The target is a PepSY domain-containing protein from a Candidatus Bathyarchaeota archaeon.

Target sequence: MSVPYGRYEEAYKAIHSALSNISAPPPGKKVTKLEFSWNVDGSVHTIKFYEGTELLFTLTFDWNVDGTLKNVVRS

Starting binder, an 80-residue minibinder: SEEEEVKANMKENGLEEKIKKLPPELQEKVREKVKEMYILIGGKGKSAEEKKAGASEFGDKLLSSKDPELINAFIALFIQ

Backbone model:
Amino acid sequence: MSVPYGRYEEAYKAIHSALSNISAPPPGKKVTKLEFSWNVDGSVHTIKFYEGTELLFTLTFDWNVDGTLKNVVRS
Amino acid sequence: SEEEEVKANMKENGLEEKIKKLPPELQEKVREKVKEMYILIGGKGKSAEEKKAGASEFGDKLLSSKDPELINAFIALFIQ
Repeated sequence: MSVPYGRYEEAYKAIHSALSNISAPPPGKKVTKLEFSWNVDGSVHTIKFYEGTELLFTLTFDWNVDGTLKNVVRS
Repeated sequence: SEEEEVKANMKENGLEEKIKKLPPELQEKVREKVKEMYILIGGKGKSAEEKKAGASEFGDKLLSSKDPELINAFIALFIQ
């Protein structure tokens, strides 16, 4: 840790930058709270992801009639 | 089996293709988290109470991981 200090930090930043290219900006948001809503049959309808009181995004779940997951959409 | 059904569903939904685009060191971690989601929130053969418990457990595990790299990679699978 202490001897090759700067080079390891650059490697960590490159890894984090690659992950940010895959995910929605901005990187560094921290999820601190989840909020669920439910369909009548008890399946999950949405999960809202928050940082404090700020809504970051919502996942909406679509279910097949046999109870298996069909699709998940982020908004 | 349930694992094979989950694997087939991940392939049909294009999630496996997206996982393969992740950095190699994250692919298995994210794959396991997606499998965990399907198992915990899946509703096949479950009562309404069991479905709610599974979804809550998944949410608790995801939040308690405190691993923003994993969380971000998992979330990225659902863009577009």

Every structure here is predicted, and every effect comes from comparing computed interfaces, with nothing measured in an experiment.

The first candidate is P23I, in a loop of the binder. The starting design cannot be placed reliably on the target, so Pro23 has no contacts we can assign. The candidate ranks about the same. Its placement is still uncertain, which suggests that freeing the backbone from the proline ring does little here, and the starting design remains the baseline.

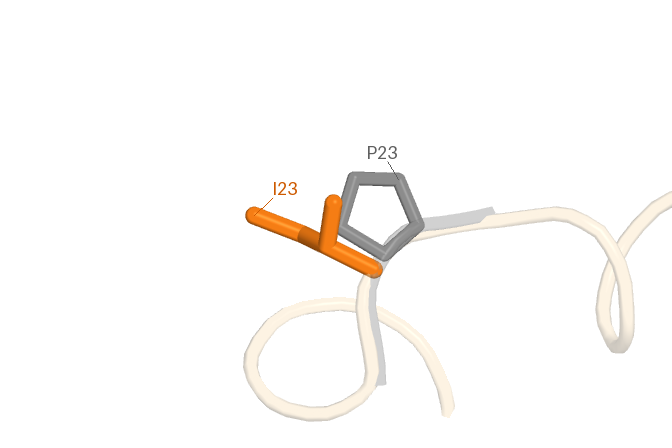
Close-up of P23I, with the old side chain in gray and the new one in orange; target residues are blue in these views, but none is near enough to be drawn here. Dashes in these pictures mark polar contacts in a single prediction; the discussion ignores those that don't recur across predictions.

L22F/A55G puts an aromatic ring in the same loop and removes a methyl group from helix 4. Neither Leu22 nor Ala55 of the binder has a known partner in the baseline. The pair ranks worse and is dropped. There is again no trustworthy binding mode to inspect. Glycine may loosen the helix, but either mutation could be responsible.

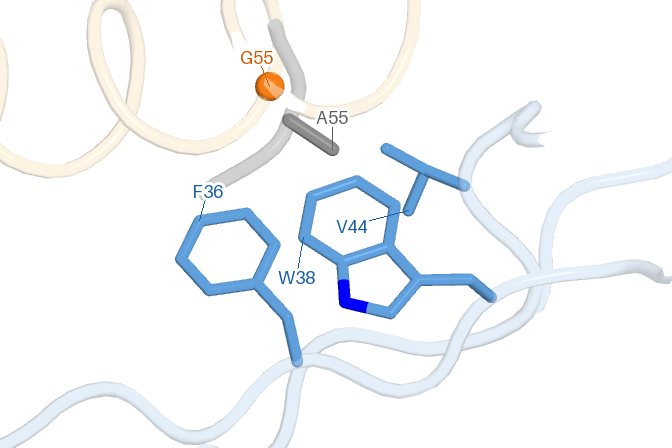
The A55G site, with target Phe36, Trp38 and Val44.

A55Y/A76S replaces two binder alanines, in helices 4 and 5, whose contacts are likewise undefined. This is a poorer predicted binder than the baseline. The complex stays unresolved, so we cannot tell whether the bulk of tyrosine or the weaker helix preference of serine is at fault.

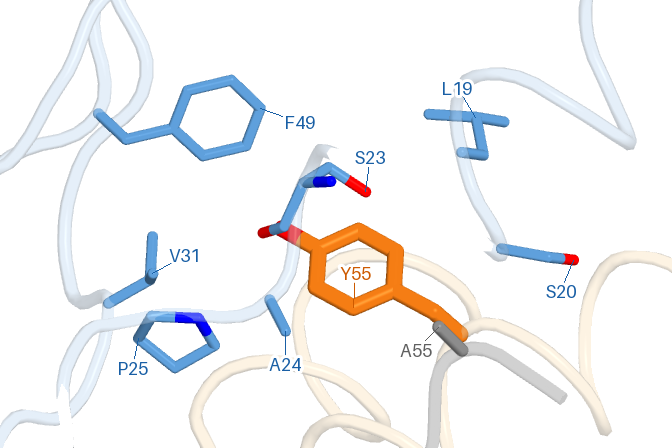
A55Y, shown with target residues including Leu19, Pro25, Val31 and Phe49.

K44S swaps binder Lys44, a loop residue with no assignable partner, for a short, uncharged side chain. Predicted affinity is lower, and the lysine stays. With no dependable placement before or after, contacts cannot explain the difference.

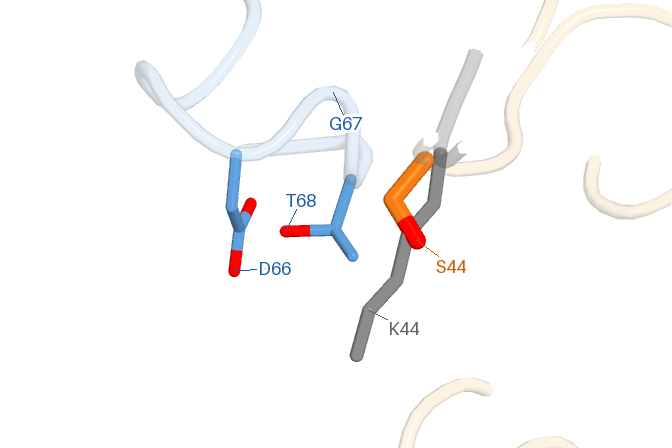
K44S beside target Asp66, Gly67 and Thr68.

S56K lengthens a side chain on binder helix 4 and adds a positive charge. What Ser56 touches in the baseline is unknown. The candidate ranks better, and the binder now takes up a defined position, with its Lys56 lying against target Trp38. Lysine is a plausible partner for tryptophan, since its methylenes can cover the ring and its charge can interact with the aromatic face. S56K becomes the baseline.

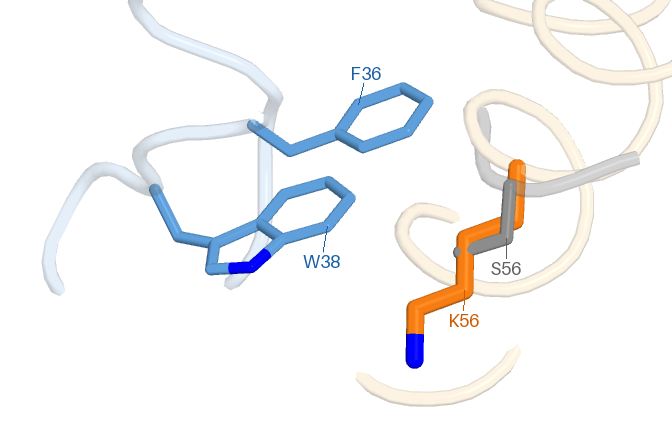
S56K with the target aromatics Phe36 and Trp38.

K44S/K52L removes two binder lysines. In the baseline, Lys44 rests on target Thr68, and Lys52, on helix 4, lies against target Trp38 and Gly42. The candidate ranks far worse and is set aside. The defined binding mode disappears, perhaps because it depends on those lysine contacts, though the loss cannot be divided between the two mutations.

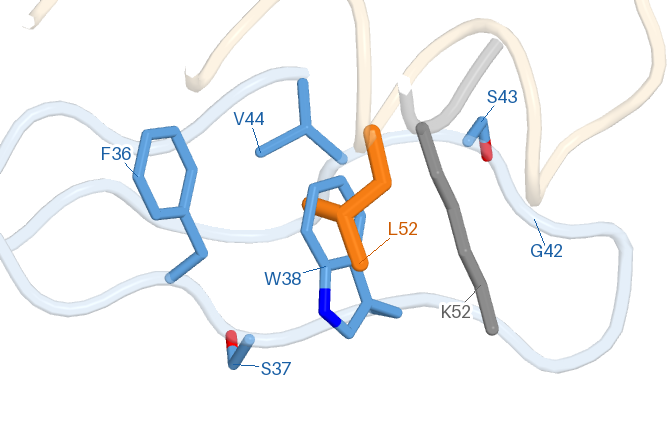
The K52L site among target residues including Trp38, Gly42 and Val44.

N9F changes binder Asn9, on helix 1, which hydrogen-bonds to the backbone of target Leu69. Predicted affinity is far higher. The binder shifts, and its Phe9 lies along target Leu69, Lys70 and Asn71. Binder Asn13, Ile41 and Ile75 gain contacts with target Asn71, Leu69 and Leu59, respectively, while binder Lys44 leaves target Thr68. A broad ring seems to suit this stretch better than a small amide, and some of the benefit probably comes from reseating the whole binder. The baseline is now N9F/S56K.

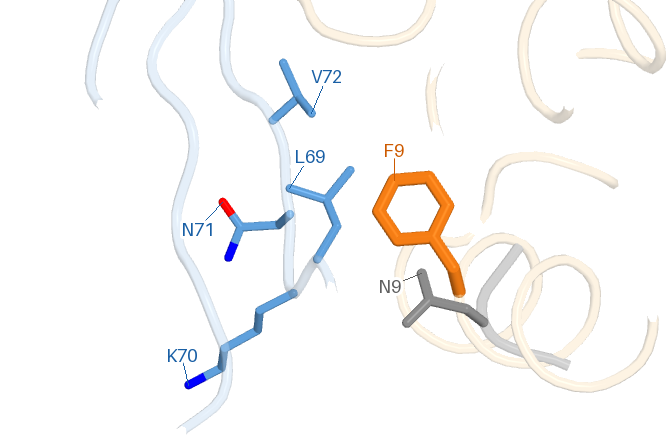
N9F alongside target Leu69, Lys70, Asn71 and Val72.

I41Y alters binder Ile41, on helix 3, which sits against the hydrophobic cluster of target Phe61, Trp63 and Leu69. The result is a far poorer predicted binder, with no reliable placement. The likeliest reading is that the cluster has no room for a tyrosine ring, or no partner for its hydroxyl. The baseline is unchanged.

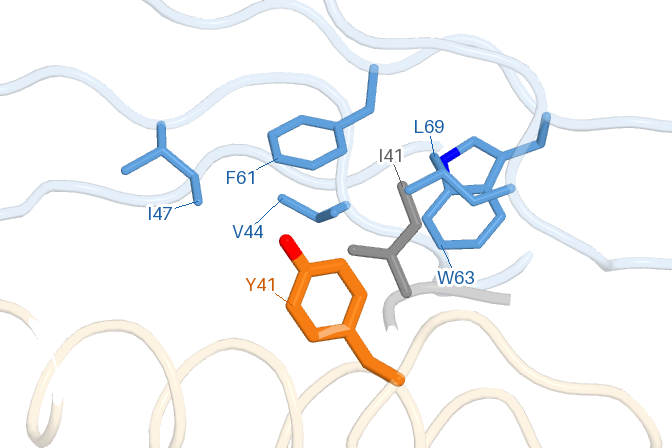
I41Y with target Val44, Ile47, Phe61, Trp63 and Leu69.

F78Y/I79S makes the binder's C-terminal end more polar. Its Phe78 contacts target Val72 and Val73 and shares a backbone hydrogen bond with target Arg74, while its Ile79 leans on that same arginine. Predicted affinity is essentially unchanged. Binder Tyr78 keeps the hydrogen bond and contacts target Leu59 and Val72, binder Ser79 only grazes the arginine, and binder Met37 loses target Val72. Keeping an aromatic ring may be enough here, although opposing effects could also cancel. Neither mutation is carried forward.

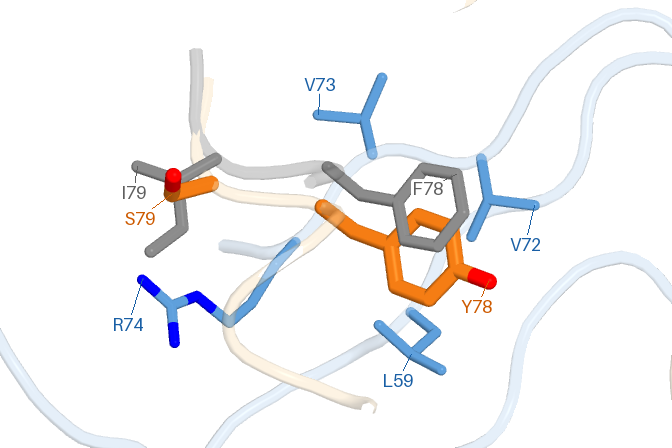
F78Y/I79S with target Leu59, Val72, Val73 and Arg74.

I41V/E57K trims binder Ile41, which touches target Phe61, Trp63 and Leu69, and reverses the charge at binder Glu57, a helix 4 residue with no persistent target contact. This candidate ranks better. The binder shifts so that its Val41 meets target Val44, Phe61 and Trp63, and its Met37 reaches target Phe61. The smaller side chain may let helix 3 fit the cluster more closely. Binder Lys57 also lacks a steady partner, but could act through overall charge or helix stability, so neither mutation can take sole credit. Both join the baseline.

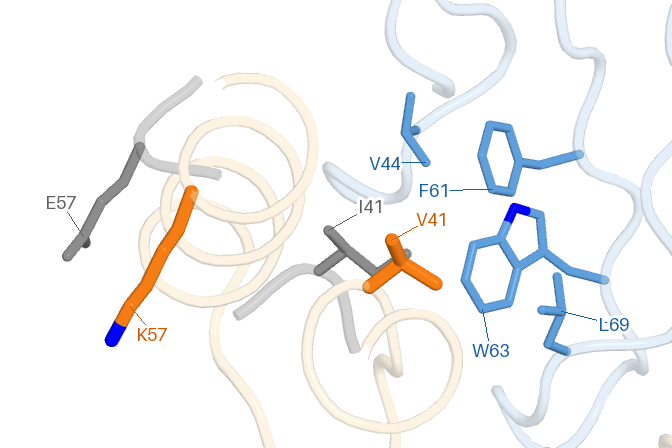
I41V/E57K, shown with target Val44, Phe61, Trp63 and Leu69.

G42V/F78S changes binder Gly42, a loop residue that just brushes target Trp63, and binder Phe78, which now lies along target Val72, Val73 and Arg74 and retains its backbone hydrogen bond. Predicted affinity is far lower, and the model no longer settles on a complex. Valine could strain a loop shaped around glycine, and serine gives up the ring's packing surface. Either might suffice, and both are discarded.

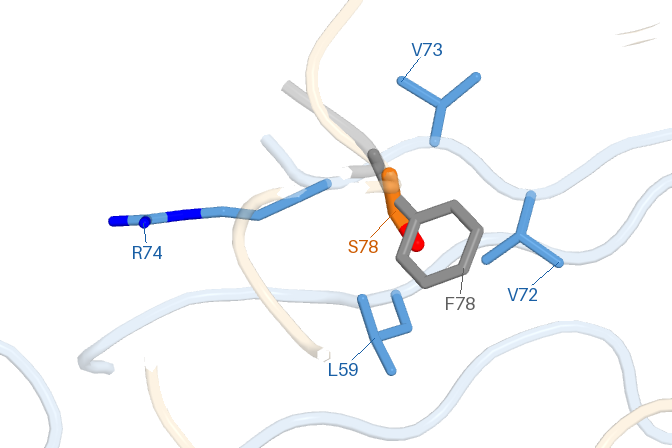
The F78S site with target Leu59, Val72, Val73 and Arg74.

F9Q puts a flexible amide in place of the binder ring that spans target Leu69, Lys70 and Asn71. It ranks worse than the baseline. Binder Gln9 touches only target Lys70, and as the binder moves, its Asn13, Met37 and Val41 lose target Asn71, Phe61 and Val44, respectively. Binder Met37 picks up target Leu69, and binder Tyr38 hydrogen-bonds to the backbone of target Lys70, but these gains apparently do not make up for the lost packing.

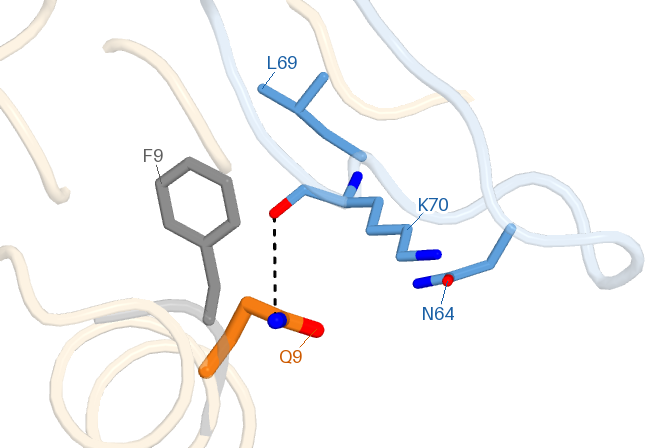
F9Q near target Asn64, Leu69 and Lys70.

F9R tries a long, charged side chain at the same position, again replacing the phenyl contact with target Leu69 through Asn71. This too is a poorer predicted binder. Binder Arg9 turns to target Thr68, touching it and forming a hydrogen bond. The binder shifts, bringing its Ile79 onto target Ile22, and its Asn13, Met37 and Val41 lose the same contacts as with glutamine. Asparagine, glutamine and arginine all fall behind phenylalanine, which suggests that nonpolar coverage matters more here than hydrogen bonding. Phe9 stays in the baseline.

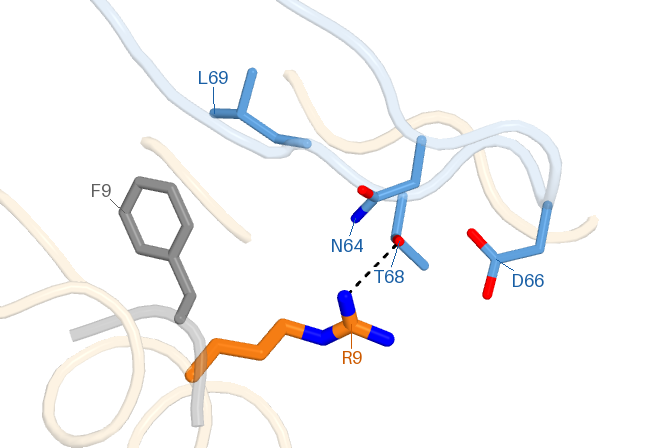
F9R near target Asn64, Asp66, Thr68 and Leu69.

K56Y/F78Q replaces binder Lys56, now against target Phe36 and Trp38, and binder Phe78, on the target strand from Val72 to Arg74. The pair ranks far worse and is not kept. Binder Tyr56 contacts the same aromatics, while binder Gln78 keeps the backbone hydrogen bond but packs only against target Val72. In the shifted complex, binder Met37 and Val41 lose target Phe61 and Val44, and binder Lys51 loses its hydrogen bond to the backbone of target Asp41. Binder Pro23 gains target Tyr12, and binder Gly42 forms a backbone hydrogen bond with target Leu69. The missing phenyl ring is a reasonable suspect, but the tyrosine may contribute too.

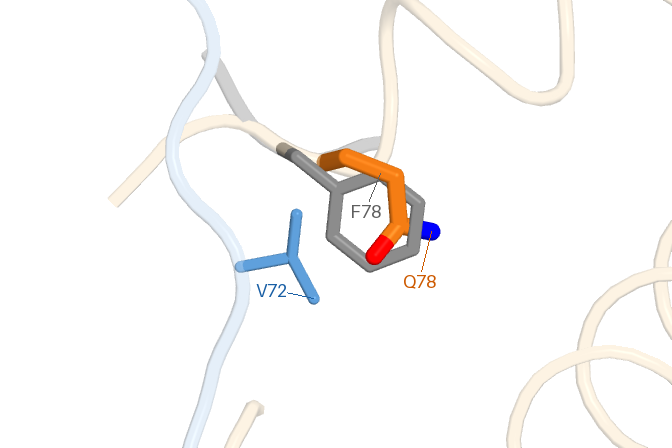
The F78Q site with target Val72.

K52V places a short, branched side chain on helix 4, where binder Lys52 reaches target Trp38 and Gly42. Predicted affinity is far lower, and no dependable binding mode remains. Valine may lack the reach to cover the tryptophan. The earlier candidate with leucine here also ranks far worse, which fits a need for lysine's length or charge, although it carries a second mutation. The baseline keeps its lysine.

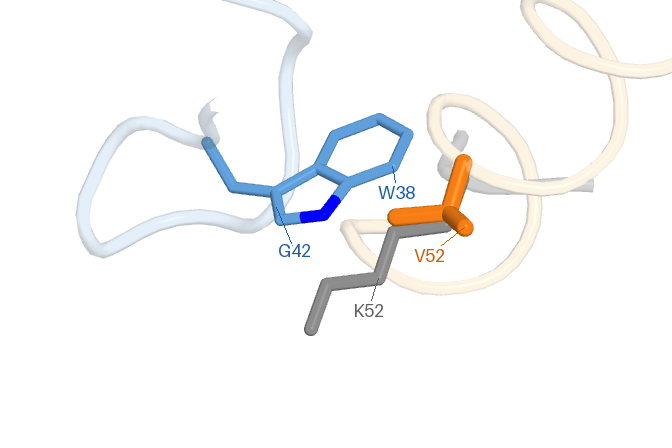
K52V with target Trp38 and Gly42.

K66R is a conservative exchange in a binder loop, where Lys66 makes no consistent contact with the target. The candidate ranks worse and is dropped. The arginine finds no steady partner either, so the contacts offer no explanation.

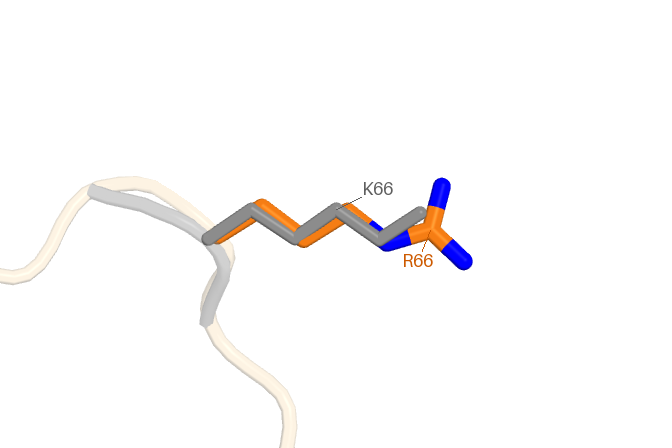
Close-up of K66R, with no target residue near enough to be drawn.

N72L substitutes a hydrophobic side chain of similar size for binder Asn72, on helix 5, which only skims target Pro25. It is a far poorer predicted binder and cannot be placed with confidence. So slight a contact hardly accounts for so large a loss. The amide may support the binder's own structure, but that is conjecture.

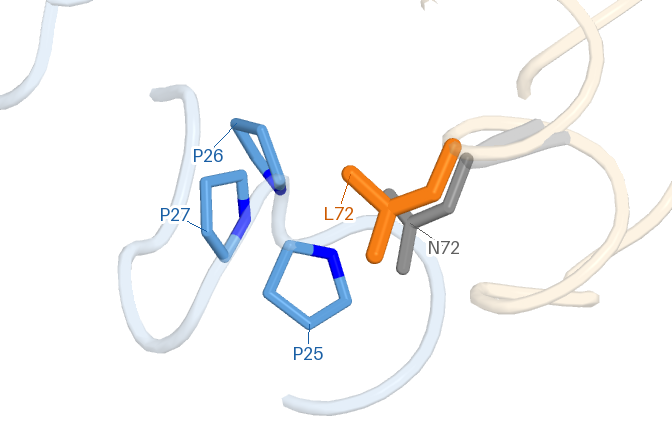
N72L beside target Pro25, Pro26 and Pro27.

The best design overall is N9F/I41V/S56K/E57K, which ranks far better than the start and has a confidently predicted interface.

Final sequence: SEEEEVKAFMKENGLEEKIKKLPPELQEKVREKVKEMYILVGGKGKSAEEKKAGAKKFGDKLLSSKDPELINAFIALFIQ

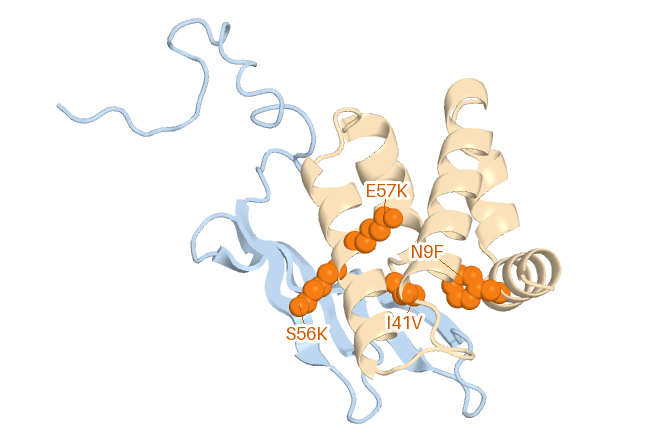
The whole final complex, with the target in pale blue, the binder in pale orange and the side chains of N9F/I41V/S56K/E57K as orange spheres.

The predictions favor a binder that covers the hydrophobic side chains of this target's strands with residues of well-matched size. Binder position 9 does best with phenylalanine along target Leu69 to Asn71. Position 41 suits a compact aliphatic residue against target Phe61 and Trp63, with valine, tested only alongside E57K, in the best design. Position 78 appears to need an aromatic ring on the target strand from Val72 to Arg74, though that evidence comes entirely from paired mutations.

Around target Trp38, the predictions favor lysines at binder positions 52 and 56, and nearby binder Lys51 forms a modelled salt bridge with target Asp41. Binder Leu62, Leu63 and Ile75 extend the nonpolar surface over target residues such as Phe49, Leu34 and Leu59, but neither they nor the salt bridge are tested by mutation.

The changes to avoid in the binder, by these predictions, are polar residues at position 9, tyrosine at 41, valine at 52 and probably nonaromatic polar residues at 78. Binder Lys66 and Asn72 are also best retained, since the replacements tried lower predicted affinity even though these residues make little or no contact with the target.